The target is a response regulator from Flavobacteriaceae, possibly just one of its domains.

Target sequence: MKPLRNIVLVDDSEVDLFIIKQVVEQFDETIRVVDFSSPVTALEYLKISLHPNNLNHLTRPNVLILDYDMPQCNGFEFLDRLKELEFLDVKGLKIYMLTSAINLIDVNKAKANFYCLDYLSKPLTVEDLHNISIDSRPFLKEYDYQENDINLDVYRREA

Starting binder: MKRSSKEIQELMAAYKELIKSKDPEEFEFFLEELEELMESPDEDDEEAIERILESAEIIFDELFN

This is the structural model for those sequences.
């Protein structure tokens, strides 16, 4: 299965959603993108699309790009709500947080949140999408709590 | 969610067409227009214009360099 074929975007900025969609299209126009300006609506969509009974690989997302800077429901709060939906099948989902101010991310909360694979600065780039596409890290959070080598090097992105 | 101004919607539509056409001369003209708008931006549009400009500069470099 393609590692980057179906992206869900959650961001309360119309302009940022637009920009991200253009960058994705430039990277690979075959990638499906479903975008939401409302965290509530996004969660309702994920209840359906990530339901264990959804066997349709075309509608099941494999990447979530989540805006940290949502005032009504920031990115960590969104992930908490997603985690409360224990019936969801998230094993094939890679989650990335996107922020305009990466230096303001709470390092302790980032270390405690092992659902998110990486923290990226806006604007999203084609290079970011390339790195996401080759990211082979398993979704480890349910089994690998005892591993001590969690790398949270989010403040030193490759130049 | 508050809807973007008509000017911002026009800029986004123009940017989308430039990414499709990949015409470097038209793309440079668009960047110059965005830079000029940033000299005296409408207060309500300033952040949006800045984000479009940042993205367009990066995409221009990726397309033509």
């Amino acid at each position: 299965m393609k590692p980057l074929r179906n992206i869900v975007l959650v961001d309360d900025s119309e302009v940022d959603l637009f920009i991200i969609k253009q960058v994705v299209e430039q990277f690979d126009e075959t990638i499906r993108v479903v975008d939401f300006s409302s965290p509530v609506t996004a969660l309702e969509y994920l209840k359906i699309s990530l339901h264990p009974n959804n066997l349709n690989h075309l509608t099941r997302p494999n990447v979530l790009i989540l805006d940290y800077d949502m005032p009504q429901c920031n990115g960590f709060e969104f992930l908490d709500r997603l985690k409360e939906l224990e019936f969801l099948d998230v094993k094939g989902l890679k989650i990335y947080m996107l922020t305009s101010a990466i230096n303001l991310i709470d390092v302790n909360k980032a270390k405690a949140n092992f659902y998110c694979l990486d923290y990226l600065s806006k604007p999203l780039t084609v290079e970011d999408l390339h790195n996401i596409s080759i990211d082979s890290r398993p979704f480890l959070k349910e089994y690998d709590y005892q591993e001590n080598d969690i790398n949270l090097d989010v403040y030193r992105r490759e130049a | 969610m508050k809807r973007s101004s008509k000017e911002i919607q026009e800029l986004m539509a123009a940017y989308k067409e430039l990414i499709k056409s990949k015409d470097p001369e038209e793309f440079e003209f668009f960047l110059e227009e965005l830079e000029e708008l940033m000299e005296s931006p409408d207060e309500d549009d300033e952040e949006a214009i800045e984000r479009i400009l940042e993205s367009a500069e990066i995409i221009f470099d990726e397309l033509f360099n």

All structures and binding outcomes here are computed predictions, not measurements.

## Candidate 1

Problem: The binder's helix 3 residue Glu54 grazes target Pro123. Is predicted binding enhanced by swapping Glu54 to Asp?

Solution: No, greatly diminished. The model cannot place the binder reliably, and such a faint contact does not explain why. The starting binder remains the parent sequence.

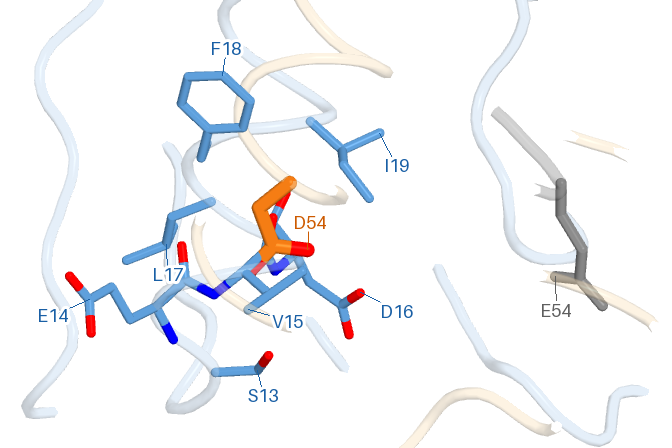
Glu54 to Asp, overlaid on the earlier pose near target Ser13 through Ile19, with the old side chain gray, the new one orange and target residues blue. Throughout, dashed lines are the polar contacts of just the one model drawn; only those that persist from model to model count as bonds in the text.

## Candidate 2

Problem: Binder Ser4 hydrogen-bonds to target Glu14, Met12 rests on target Val15 and Phe18, and Ala48 brushes Val15. Are Ser4 to Tyr, Met12 to Val and Ala48 to Leu likely to make the binder stickier?

Solution: No, likely far less sticky, with no dependable pose. Larger residues may crowd the interface, or valine may be too short. The parent sequence stays.

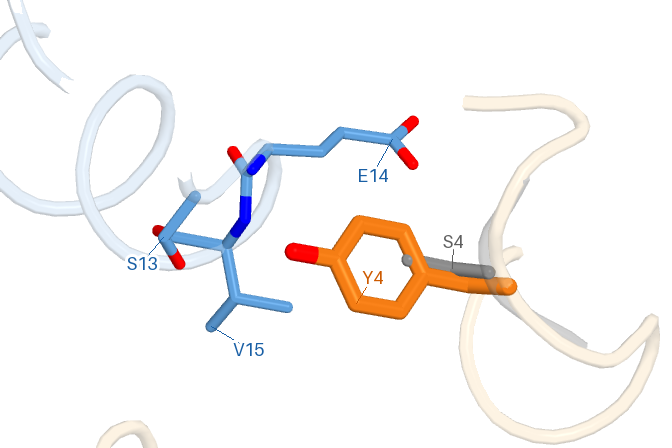
Ser4 to Tyr, overlaid on the earlier pose beside target Ser13, Glu14 and Val15.

## Candidate 3

Problem: In helix 1, binder Ile19 lies against target Gln22. Is predicted binding better, worse or the same with Ile19 to Leu?

Solution: Far better, and this becomes the parent sequence. Leu19 meets both target Gln22 and Gln26, and its backbone hydrogen-bonds to Gln26. Binder Tyr15 loses target Phe18, and binder Lys16 loses Gln22. Leucine branches farther from the backbone than isoleucine, which probably suits the helix and lets it nestle between the glutamines.

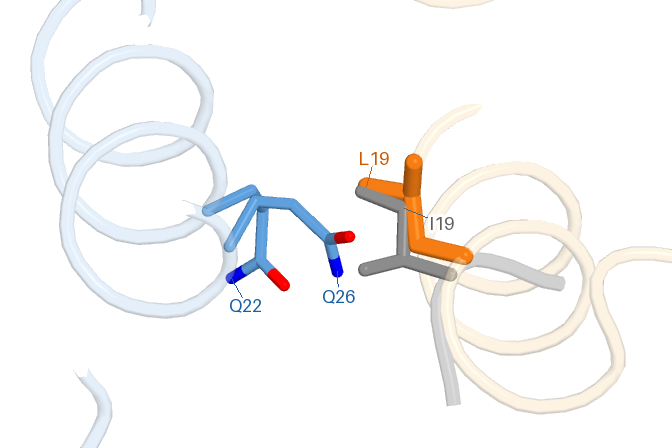
Ile19 to Leu, with target Gln22 and Gln26.

## Candidate 4

Problem: Binder Met1 touches target Glu14 and Ser37, while Ser55 in helix 3 sits against target Ile19. Are Met1 to Ser and Ser55 to Ala predicted to strengthen or weaken binding?

Solution: Predicted to strengthen it, and both swaps carry forward. Ser1 only skims target Asp12 and Ser37, while Ala55 contacts target Ile19 and Pro123. Binder Tyr15 gains target Phe18 and Gln22, binder Ile59 gains target Gln26, and binder Glu54 leaves Pro123. Alanine plausibly suits the nonpolar patch, though neither swap is tested alone.

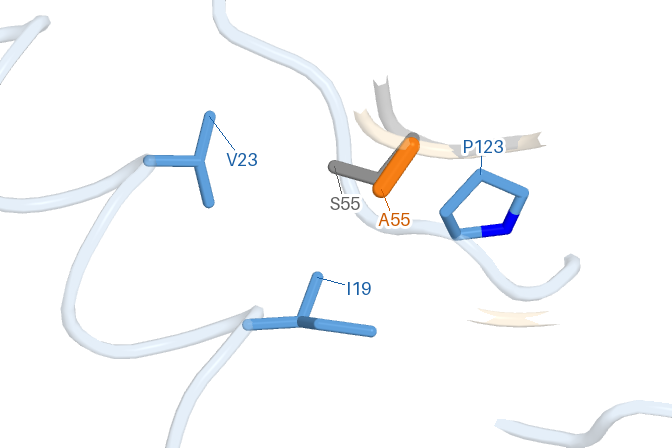
Ser55 to Ala, with target Ile19, Val23 and Pro123.

## Candidate 5

Problem: Binder Leu19 lies against target Gln22 and Gln26, and loop residue Lys22 hydrogen-bonds to Gln26. Do Leu19 to Met and Lys22 to Asp enhance predicted binding?

Solution: No, they sharply diminish it and are dropped. Met19 keeps only Gln26, Asp22 makes no lasting contact, and binder Ile59 loses Gln26. The short, acidic aspartate cannot donate lysine's hydrogen bond, which may contribute.

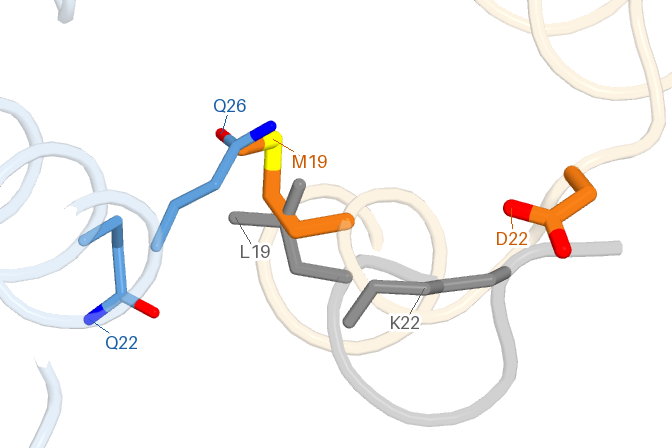
Leu19 to Met and Lys22 to Asp, with target Gln22 and Gln26.

## Candidate 6

Problem: Binder Tyr15 leans on target Phe18 and Gln22, Pro41 has no stable target contact, and Ala48 grazes target Val15. Are Tyr15 to Phe, Pro41 to Ala and Ala48 to Asp likely to make the binder stickier?

Solution: No, likely less sticky, so the parent sequence stands. Phe15 keeps only Phe18, Ala41 stays uninvolved, and Asp48 presses on Val15. Binder Met12 gains target Glu14, but binder Ile59 loses target Gln26. Reduced contact with the glutamines may be the cost.

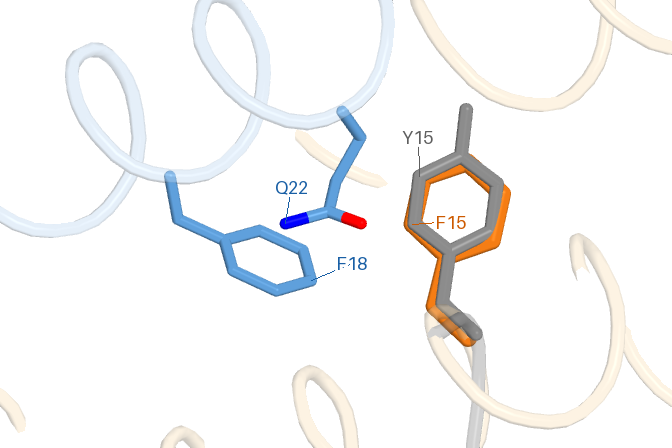
Tyr15 to Phe, with target Phe18 and Gln22.

## Candidate 7

Problem: Binder Met12 covers target Val15 and Phe18, and Lys22 hydrogen-bonds to target Gln26. With Met12 to Val and Lys22 to Gln, is predicted binding better, worse or the same?

Solution: Far worse, with no trustworthy pose, and neither swap is kept. Both candidates carrying Val12 fare badly, hinting that this nonpolar patch needs methionine's reach, but other swaps accompany it each time.

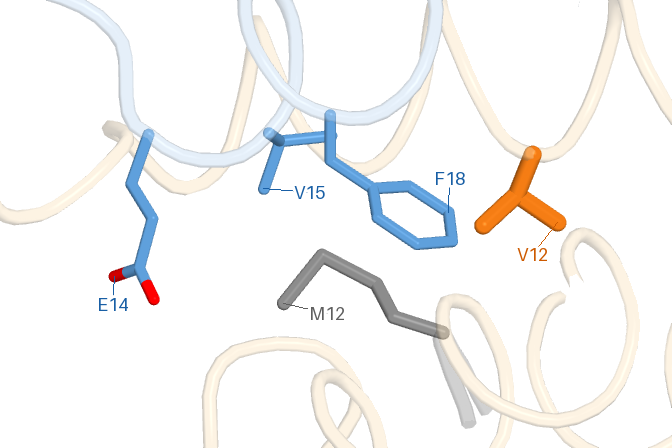
Met12 to Val, overlaid on the earlier pose beside target Glu14, Val15 and Phe18.

## Candidate 8

Problem: Binder Tyr15 contacts target Phe18 and Gln22. Is Tyr15 to Phe, by itself, predicted to strengthen or weaken binding?

Solution: Predicted to weaken it greatly, so tyrosine stays. Phe15 retains Phe18 but loses Gln22, and binder Ile59 again loses target Gln26. Only a hydroxyl is removed, suggesting that tyrosine's polar tip helps seat the binder against Gln22. The contacts do not explain why candidate 6 suffers less.

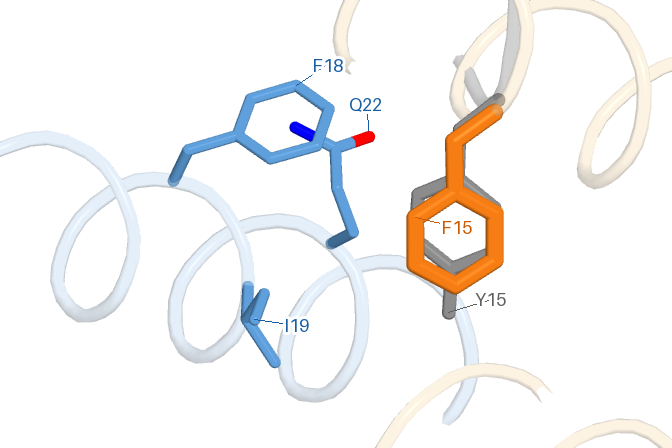
Tyr15 to Phe, with target Phe18, Ile19 and Gln22.

## Candidate 9

Problem: Binder Ile8 brushes target Val15, while in helix 3 Ile59 rests on target Gln26 and Leu63 grazes it. Is predicted binding enhanced by Ile8 to Leu, Ile59 to Gln and Leu63 to Asn?

Solution: No, greatly diminished, and the swaps are discarded. No reliable pose emerges. Making positions 59 and 63 polar may remove useful nonpolar surface or loosen the binder's fold.

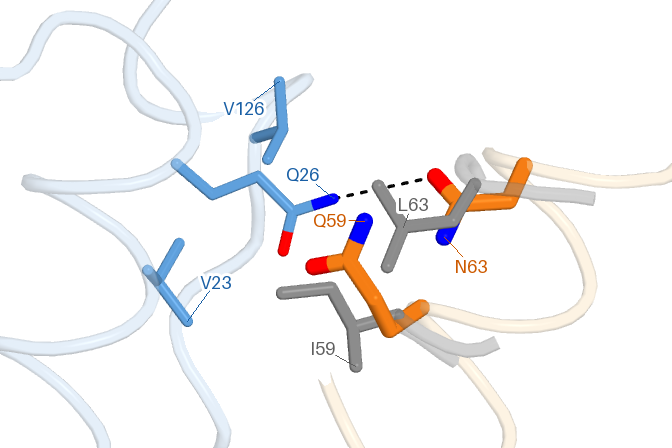
Ile59 to Gln and Leu63 to Asn, with target Val23, Gln26 and Val126.

## Candidate 10

Problem: Binder Ser4 hydrogen-bonds to target Glu14, Met12 touches target Val15 and Phe18, and Tyr15 meets Phe18 and target Gln22. Are Ser4 to Pro, Met12 to Arg and Tyr15 to Trp likely to make the binder stickier?

Solution: No, likely much less sticky, and the parent sequence is unchanged. The binder's placement becomes uncertain. Charged arginine may suit the nonpolar patch poorly, and tryptophan may be too bulky, but their effects cannot be separated.

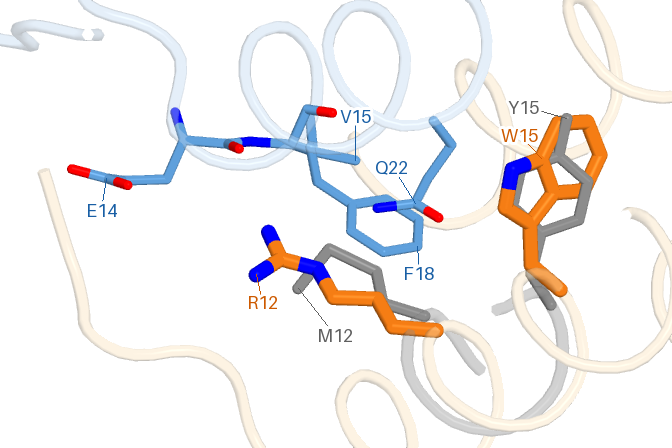
Met12 to Arg and Tyr15 to Trp, with target Glu14, Val15, Phe18 and Gln22.

## Candidate 11

Problem: Binder Tyr15 sits on target Phe18 and Gln22, and Ile52 sits on target Val15. Do Tyr15 to Gln and Ile52 to Tyr leave predicted binding better, worse or the same?

Solution: Far worse, so both are dropped. The binder adopts a different pose, with Gln15 against target Ile48 and Tyr52 making no lasting contact. Losing the ring at 15 or adding bulk at 52 could disrupt the original fit.

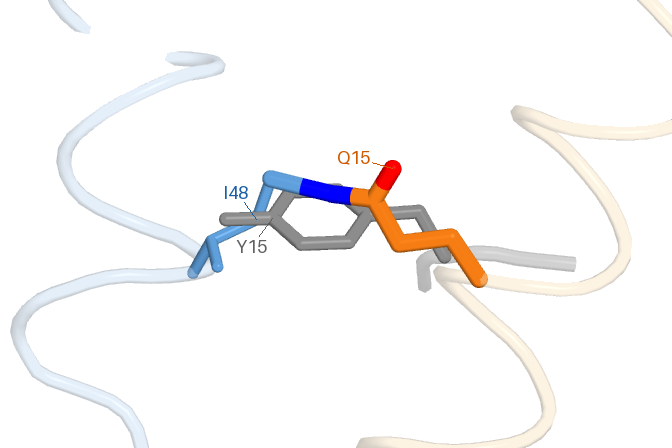
Tyr15 to Gln beside target Ile48, with the old binder overlaid on the new pose.

## Candidate 12

Problem: Binder Leu19 contacts target Gln22 and Gln26, Ala48 skims target Val15, and Glu62 lies against target Val126, hydrogen-bonding to its backbone. Are Leu19 to Ile, Ala48 to Glu and Glu62 to Gln predicted to strengthen or weaken binding?

Solution: Predicted to weaken it greatly, and none is kept. Glu48 meets Val15, but Ile19 disengages, Gln62 merely brushes Gln26 and Val126, and binder Ile59 loses Gln26. Undoing candidate 3's gain probably matters, as may the lost hydrogen bond.

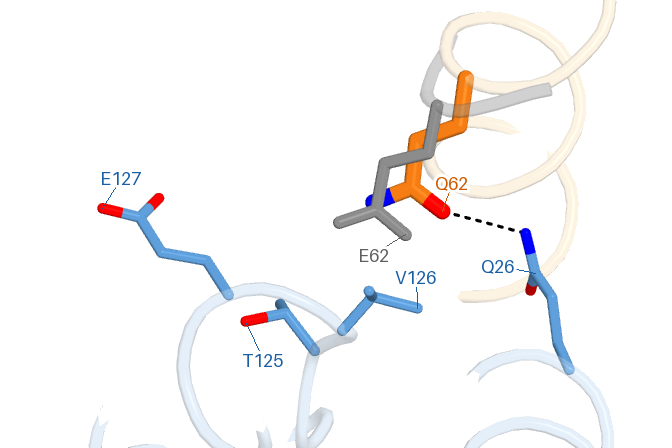
Glu62 to Gln, with target Gln26, Thr125, Val126 and Glu127.

## Candidate 13

Problem: Binder Ser4 hydrogen-bonds to target Glu14, Arg51 forms a salt bridge with target Asp16, and Ile58 rests on target Pro123 and Thr125. Do Ser4 to Pro, Arg51 to Lys and Ile58 to Ala enhance predicted binding?

Solution: Yes, and this becomes the parent sequence. Pro4 trades hydrogen bonds for close contact with Glu14 and target Val15. Lys51 keeps the salt bridge, touches Val15 and hydrogen-bonds to target Ser13, while Ala58 only grazes Pro123. Binder Met12 loses Val15, and binder Glu62 reaches Thr125 but nears the like-charged target Glu127. Smaller side chains may let helix 3 settle better, though no swap earns individual credit.

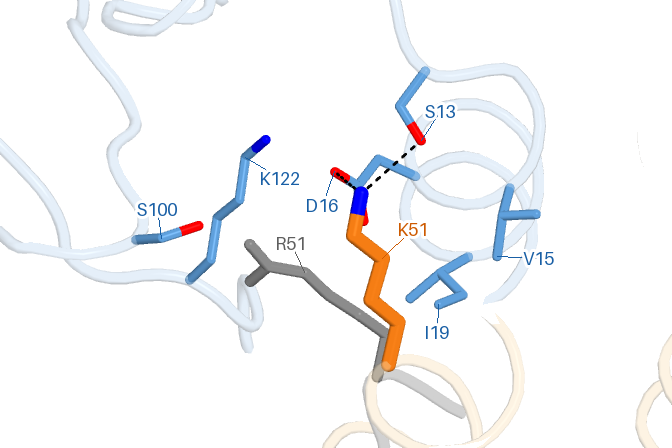
Arg51 to Lys, with target Ser13, Val15, Asp16, Ile19, Ser100 and Lys122.

## Candidate 14

Problem: Binder Lys2 brushes target Asp12 and Glu14, Arg3 brushes Glu14, and Glu50 has no stable target contact. Are Lys2 to Pro, Arg3 to Pro and Glu50 to Gln likely to make the binder stickier?

Solution: No, likely about unchanged, so the parent sequence stays. Pro2 and Gln50 make no lasting contact, and Pro3 still skims Glu14. Binder Ser1 gains a backbone hydrogen bond to Asp12 and touches target Ser13. The removed charges apparently contribute little, or these gains offset them.

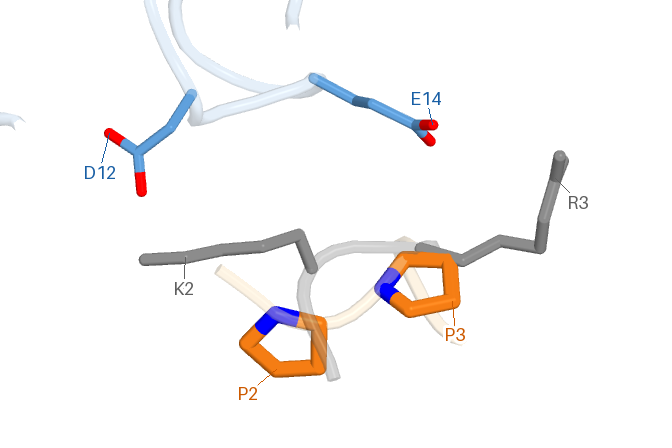
Lys2 to Pro and Arg3 to Pro, with target Asp12 and Glu14.

## Candidate 15

Problem: Binder Ile8 grazes target Val15, Leu19 meets target Gln22 and Gln26 with a backbone hydrogen bond to the latter, and Leu63 grazes Gln26. With Ile8 to Glu, Leu19 to Val and Leu63 to Tyr, is predicted binding better, worse or the same?

Solution: Far worse, and all are discarded. The pose shifts: Glu8 disengages, Val19 hardly reaches Gln26, and Tyr63 lies on Gln26 and target Val126. Binder Lys22 and Ile59 lose Gln26, and binder Glu62 loses target Thr125. Valine, branched near the backbone like isoleucine, may share its poor fit.

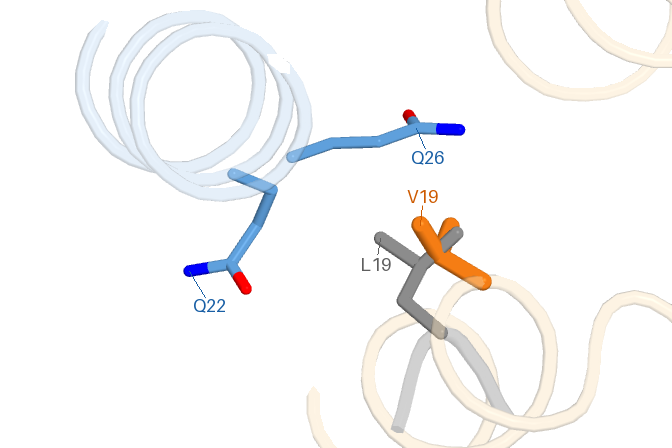
Leu19 to Val, with target Gln22 and Gln26.

## Candidate 16

Problem: Binder Ser40 has no stable target contact, Ile52 skims target Val15 and Ile19, and Glu54 skims target Pro123. Are Ser40 to Asp, Ile52 to Leu and Glu54 to Asp predicted to strengthen or weaken binding?

Solution: Neither; predicted binding stays about the same, and the parent sequence is retained. Leu52 sits more snugly on Val15 and Ile19, Asp40 stays uninvolved, Asp54 still skims Pro123, and binder Ser1 gains target Asp12. Asp54 is tolerated here, unlike in candidate 1, so its effect seems to depend on the surrounding sequence.

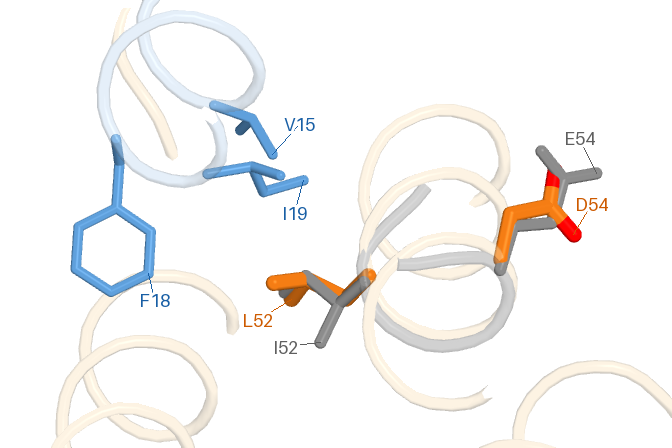
Ile52 to Leu and Glu54 to Asp, with target Val15, Phe18 and Ile19.

## What the predictions favor

Candidate 13 is the overall best, with a confidently modelled interface and far better predicted binding than the start. It carries Met1 to Ser, Ser4 to Pro, Ile19 to Leu, Arg51 to Lys, Ser55 to Ala and Ile58 to Ala.

Final binder: SKRPSKEIQELMAAYKELLKSKDPEEFEFFLEELEELMESPDEDDEEAIEKILEAAEAIFDELFN

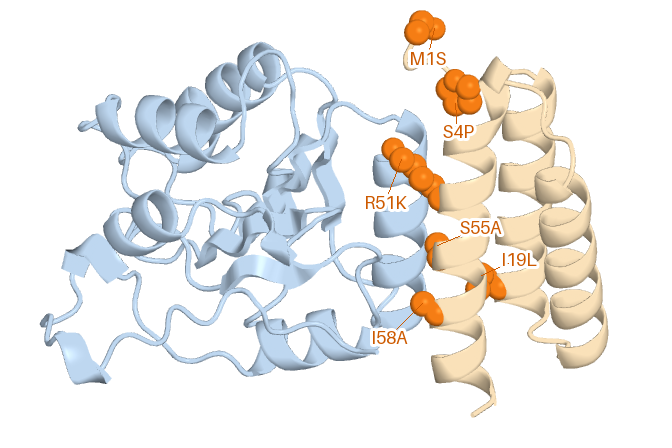
The whole final complex, with the target pale blue, the binder pale orange and side chains that differ from the start as orange spheres.

The predictions favor a binder that grips the target helix bearing Phe18, Gln22 and Gln26. Single swaps give the clearest support to leucine at binder position 19 and tyrosine at 15. Around them, the best design uses long, nonpolar Met12 against Phe18, Lys16 against Gln22, hydrogen-bonding Lys22 and nonpolar Ile59 at Gln26, and Pro4 against target Glu14 and Val15.

In helix 3, the favored combination has positive Lys51 at target Asp16, small Ala55 against target Ile19, and Glu62 hydrogen-bonding to the backbone of target Val126 and Glu127.

The predictions argue against isoleucine at binder position 19 and phenylalanine at 15. On evidence from combined swaps only, they also discourage valine or methionine at 19, replacing Met12 or Lys22, and polar residues at 59 and 63.